A tryptophan, set in a helix among other nonpolar side chains, was the most distinctive residue of the site studied on this antibiotic biosynthesis monooxygenase from Bacillaceae. Several strands and a proline-rich loop lay nearby, and the binder was a three-helix miniprotein of 71 residues.

Target sequence: MFMYFTSGTYDFLKNIKEKHTNEQLVLLENENNALLIHESSGSTFFSAPRSYEIFESAGEFSEPGFAVLNNIPVTDEGRPLFEYRFKNRKGKIENEPGFIGLRVLRPQKDHTYIVLTFWKDEKSFNNWQNSNSFKQAHSKPDGQKEEQSKPPQIFAGASYITKYYRANEDE

Starting binder: SDDEDKEFMAFLALLFEAGDARGKAKERYGKKDPAKYEAIKNRLQSLAESFLANIDEDALAEFIKEYQALQ

Here is the predicted structure of the unmutated complex.
């Protein structure tokens, strides 16, 4: 399974979505742009897509109220460790109130993975994040790490998130 | 197990917290104090790497072997 992204103006992407009703498409927007997402077992009809392979999946690919993309640059060296964390422990996020879907996306061209989450609304995402905050889970760091062997450099850069909302469609 | 599920959920939350914190730090310090922004950015990355590296080494070795075989 693959996932493809294209960005543009809302009206342009809405026209594309309306002409391809037989495709699995989600249209989102924020204050900067609109985003059209295509989930496909094969290729895409997008002319200049950002292209990903889905290696982990939970829940549904369906129109959310709120979506978060976490953009995570990973070194070639770190890819096995990073992907391992998702393969064996995709557990209980499906049970979170207001959760819709999770897609973990392997880049085809660069180094930047995407962790895509779909939520009913932003409140649901905030409630999940507050319940599982790193600060709460690791307020007491694991033991003394005086002379640990240095792990391989896993991240090629700092991650960043982008937030999107259900596109306002007049029906 | 319950402990493994909690660890995964904390890892997933860490990834989103780090991304959000970096975005806020860039907004606050990116132009005004670039050195402080870089320090915060690097600290967030180091915390995430330390958390990620704390896994079962035998299980990781088996996964890497399978991963390389699929290349």

All structures and effects described here were computed, and none was confirmed by experiment.

The first mutant, Phe16→Ile, altered a residue in binder helix 1 that lay against target Val68, Asn70, Val115, Thr117, Phe125 and Trp128. Predicted binding was essentially unchanged, and Phe16 stayed. Isoleucine kept target Phe125 and Trp128 and added Gln129, which may have offset the lost strand contacts.

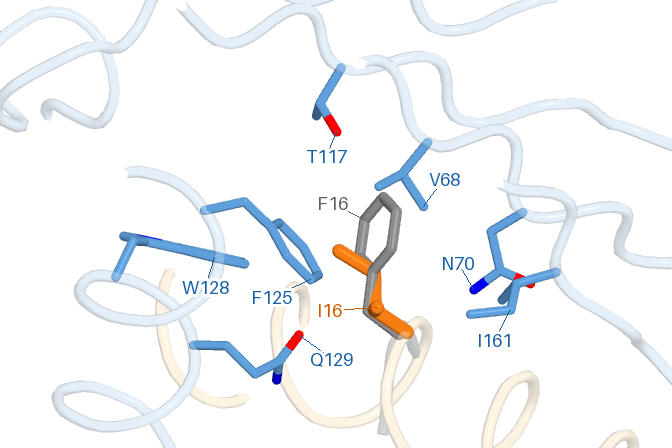
Phe16→Ile near target Val68, Phe125 and Trp128, with the old side chain gray, the new one orange and target residues blue. Here and below, any dashes link polar atoms that lie close in one sampled model; the text goes by what most predictions agree on, which may be fewer bonds.

Arg22→Asp reversed the charge of a helix 1 residue that touched target Ala158 and Tyr160 and hydrogen-bonded to the Ser159 backbone. Predicted binding improved, making this the best design so far. Aspartate found no steady partner, but binder Gly19 gained a backbone-to-backbone hydrogen bond with target Ile161. Removing arginine may have let the helix settle more favorably against that strand.

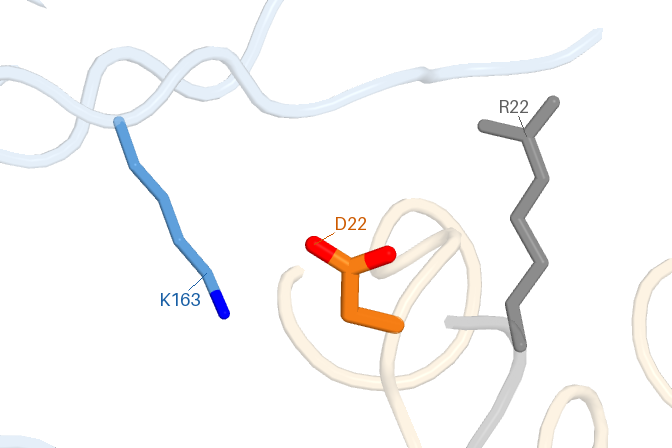
Arg22→Asp beside target Lys163, with the old binder laid onto the new pose.

The next mutant was Asp22→Phe/Gln45→Met/Ile55→Val/Ile64→Glu. Binder Asp22 lacked a partner, while Gln45 in helix 2 touched target Phe155 and Ala158 and hydrogen-bonded to the Gly157 and Ser159 backbone. In a binder loop, Ile55 met target Leu81, Tyr84 and Arg85; in helix 3, Ile64 grazed target Pro80. The modelled interaction became much stronger, and all four replacements were carried forward.

In a shifted pose, Phe22 lay against target Ala158 and Ser159, Met45 against Phe155 and Gly157, and Glu64 against Ser133, while Val55 only brushed Arg85. Nonpolar cover for the target loop plausibly helped, although no replacement could be credited alone.

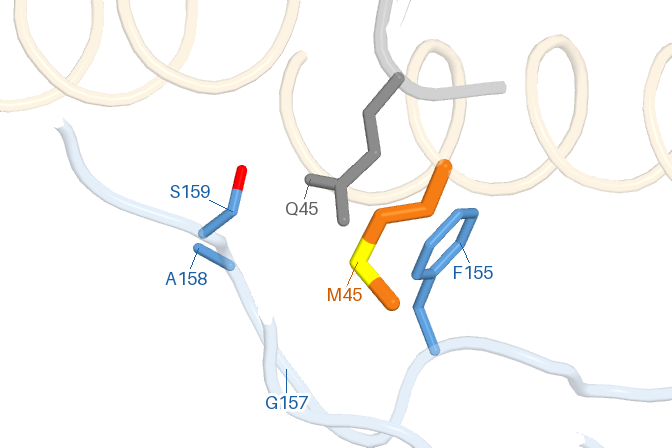
Gln45→Met with target Phe155, Gly157, Ala158 and Ser159.

Phe8→Tyr added a hydroxyl to a helix 1 ring resting on target Phe86 and Arg89. Predicted affinity stayed about level, so the replacement was not kept. Tyrosine met the same partners, suggesting that the ring did the work in both cases.

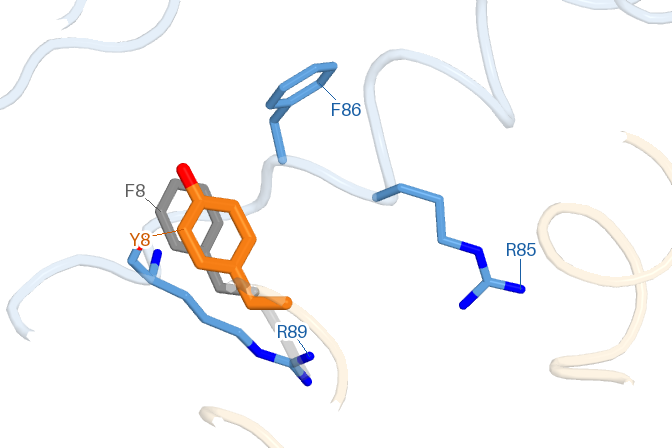
Phe8→Tyr beside target Arg85, Phe86 and Arg89.

Gly19→Ile put a side chain where the helix 1 backbone hydrogen-bonded to target Ser159. Predicted binding was sharply reduced, and glycine remained. Isoleucine reached target Asn70, Ser159, Tyr160 and Ile161, but binder Leu15 lost target Phe82 and Phe155, and binder Phe16 lost Val115. The added bulk probably wedged the helix out of its seat.

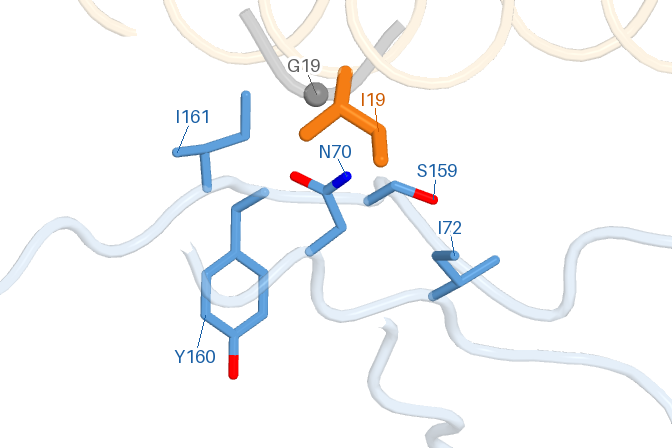
Gly19→Ile among target Asn70, Ser159, Tyr160 and Ile161.

Leu12→Phe/Ala48→Glu/Ala53→Val/Ala59→Glu involved all three binder helices. Leu12 had contacted target Ile93 and Trp128, Ala48 target Phe155, and Ala53 target Pro152; Ala59 had no regular partner. This mutant had lower predicted affinity than the best design so far and was set aside.

Phe12 added target Phe86, Leu102 and Val115, Glu48 stayed on Phe155, Val53 skimmed Leu81, and Glu59 hydrogen-bonded to Tyr84. However, the pose moved, and binder Asp5 and Met9 lost target Lys92. The larger side chains may have displaced the binder, but their separate effects were unknown.

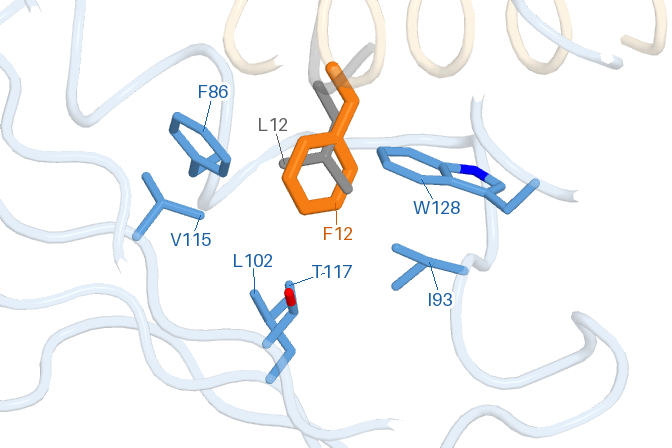
Leu12→Phe among target Phe86, Ile93, Leu102, Val115 and Trp128.

Phe8→Glu/Met9→Gln/Phe16→Leu/Tyr67→Leu came next. Phe8 had rested on target Phe86 and Arg89, and Met9 on target Lys92, Ile93, Glu96 and Trp128. Phe16 had filled the pocket between Trp128 and the target strands, while Tyr67 grazed target Gln129 and Ser133. Predicted binding was far weaker, and none of the replacements was retained.

Glu8 formed a salt bridge with target Arg89 and hydrogen bonds to the adjoining backbone, and Gln9 hydrogen-bonded to target Glu96 and Trp128. Leu16 lost target Val68, Val115 and Thr117, and Leu67 made no lasting contact. Polar groups must shed water to enter an interface, so the new bonds perhaps failed to repay the lost nonpolar burial, though no single cause was isolated.

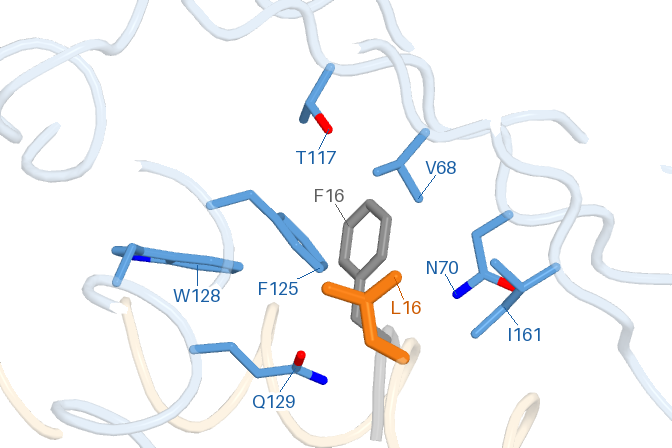
Phe16→Leu with target Val68, Asn70, Thr117, Phe125, Trp128 and Ile161.

Tyr67→Arg changed only the helix 3 residue that lightly met target Gln129 and Ser133. The modelled interaction got weaker, so tyrosine stayed. Arginine held no steady contact, while binder Ala61 lost target His138 and binder Glu64 lost Ser133. The tyrosine may have helped position helix 3.

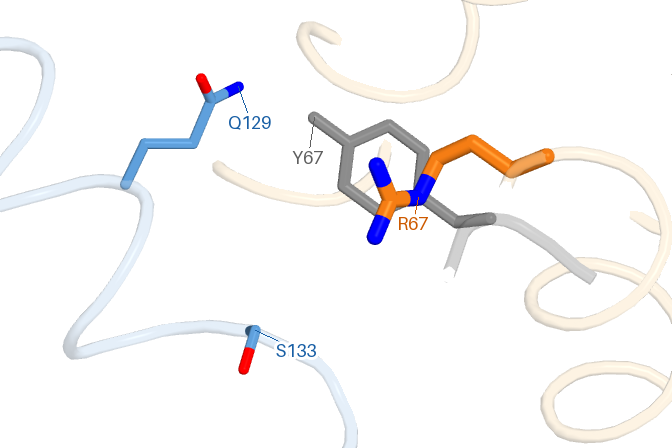
Tyr67→Arg near target Gln129 and Ser133.

Gly19→Asn placed a polar side chain at the binder position whose backbone bonded to target Ser159. Predicted affinity was much lower, and the mutant was dropped. Asparagine hydrogen-bonded to target Asn70, Ser159 and the Tyr160 backbone, yet binder Leu15 parted from target Phe82, Phe86 and Phe155. Together with the isoleucine result, this pointed to a lack of room, whatever the polarity.

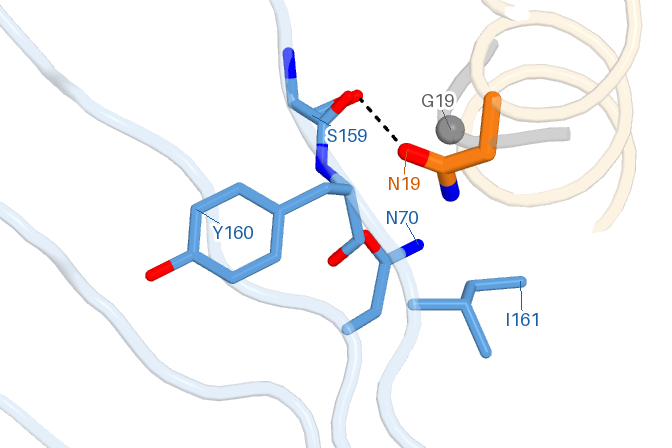
Gly19→Asn among target Asn70, Ser159, Tyr160 and Ile161.

Leu52→Ile moved the branch point of a helix 2 residue that touched target Ile154 and Phe155 and hydrogen-bonded through its backbone to Arg85. Predicted binding was stronger, and this became the best design so far. Isoleucine kept target Arg85 and Ile154 but gave up Phe155, while binder Met45 gained target Ala158. These small changes did not clearly explain the gain.

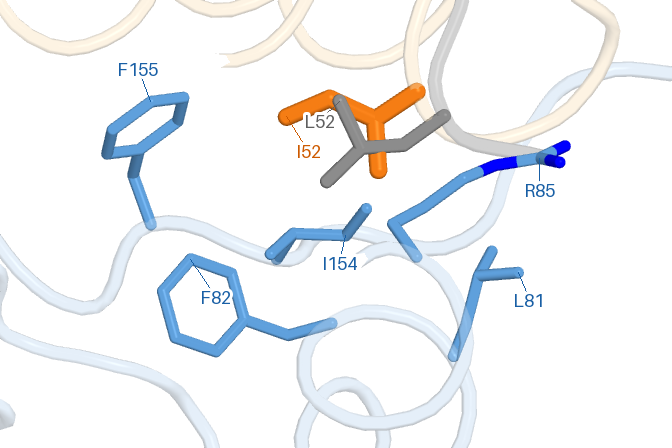
Leu52→Ile with target Arg85, Ile154 and Phe155.

Phe22→Val shortened the binder side chain lying on target Ala158 and Ser159. A large reduction in predicted binding followed, and phenylalanine was retained. Valine scarcely reached either partner, which suggested that in this pose the broad ring was needed to span the gap to the loop.

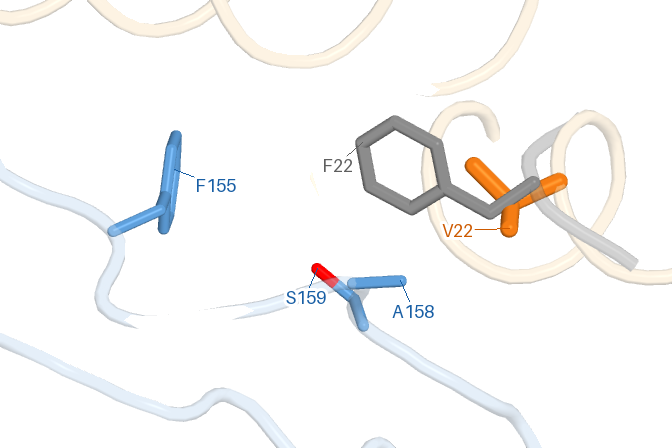
Phe22→Val beside target Phe155, Ala158 and Ser159.

In Glu17→Leu/Asn54→Ser/Ala61→Leu/Glu64→Arg, three of the old residues had made glancing contacts: Glu17 with target Gln129, Asn54 with target Arg85, Ser149 and Pro151, and Ala61 with target His138. Glu64 had leaned on target Phe134. The modelled interaction was about as strong as before, and the best design so far stood. Leu17 had no steady partner, Ser54 brushed target Arg85, Leu61 met Ala137, and Arg64 grazed Phe134. These positions seemed tolerant, although opposing effects could have cancelled.

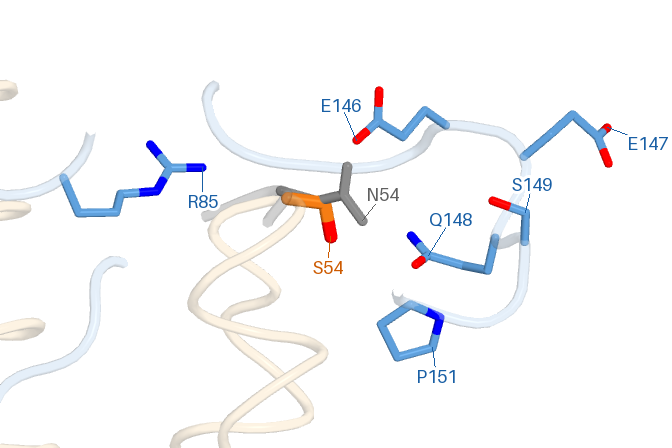
Asn54→Ser near target Arg85, Ser149 and Pro151.

Asp58→Glu lengthened an acidic side chain in helix 3 that had no consistent target contact. It left predicted binding practically unchanged and was not adopted. Glutamate also went unpartnered, presumably presenting the same charge to solvent.

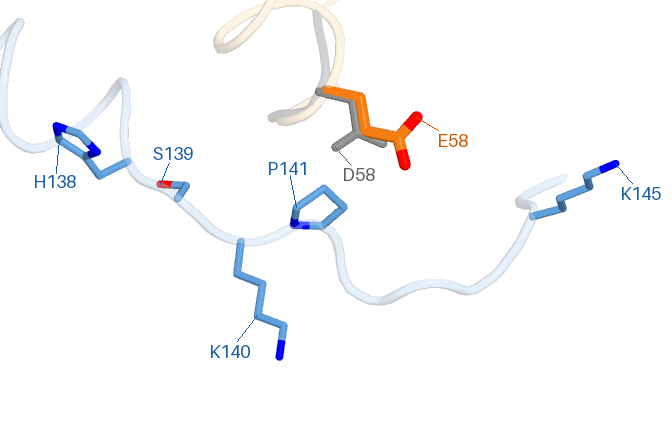
Asp58→Glu with target His138, Lys140 and Lys145.

Asn54→Gly removed the helix 2 side chain that skimmed target Arg85, Ser149 and Pro151. Predicted affinity was similar, and asparagine stayed. Glycine made faint contact with target Lys145. Binder Ala53 lost its backbone hydrogen bond to target Arg85, perhaps balanced by new contacts from binder Glu49 and Val55 to target Pro151.

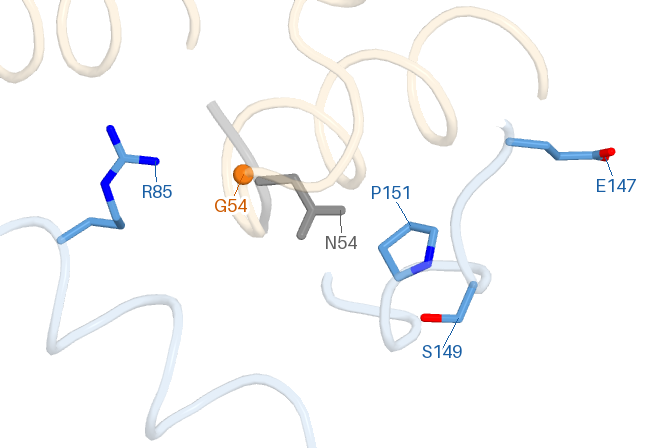
Asn54→Gly near target Arg85, Glu147, Ser149 and Pro151.

Phe11→Trp enlarged a helix 1 ring set against target Arg85 and Phe86. Predicted binding was reduced, and the replacement was rejected. Tryptophan kept both partners and added target Phe82, while binder Met45 lost target Ala158. The contacts offered no clear explanation.

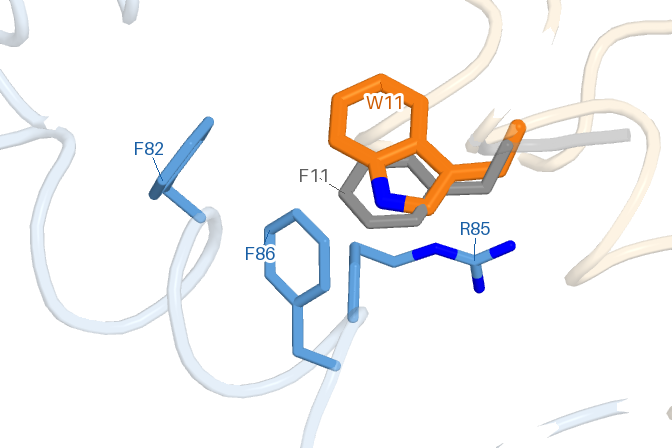
Phe11→Trp beside target Phe82, Arg85 and Phe86.

The best design overall differed from the start by Arg22→Phe/Gln45→Met/Leu52→Ile/Ile55→Val/Ile64→Glu. Its predicted binding was far stronger, and its interface was modelled with confidence.

Final binder: SDDEDKEFMAFLALLFEAGDAFGKAKERYGKKDPAKYEAIKNRLMSLAESFIANVDEDALAEFEKEYQALQ

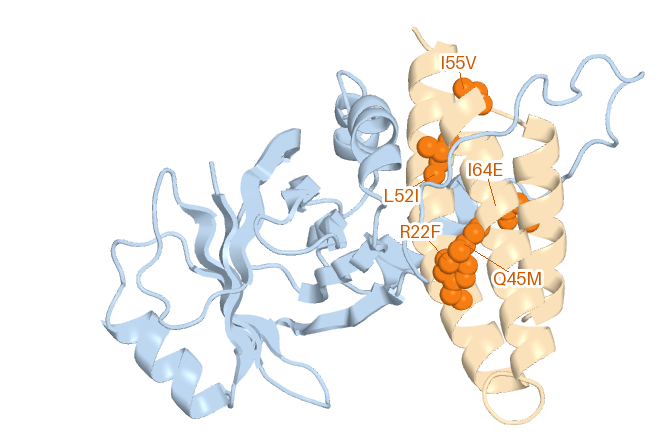
The whole final complex, with the target pale blue, the binder pale orange and side chains that differ from the start as orange spheres.

The predictions favored a nonpolar face on binder helix 1, with Phe8, Phe11 and Leu15 around target Phe86, and Met9, Leu12 and Phe16 around target Trp128. Tyrosine was tolerated at position 8 and isoleucine at 16, but position 19 fared best as glycine. Along the target loop from Ile154 to Ser159, they favored a large ring at binder position 22 and nonpolar Met45 and Ile52, with Glu49 hydrogen-bonding to the loop backbone. Binder positions 54 and 58 allowed some variation.

The changes to avoid, by the same predictions, were bulk at binder position 19, valine in place of the ring at 22, tryptophan at 11, arginine at 67 and, less certainly, polar residues at 8 and 9. Extra contacts and hydrogen bonds tended not to help when they came at the expense of the nonpolar fit of helix 1.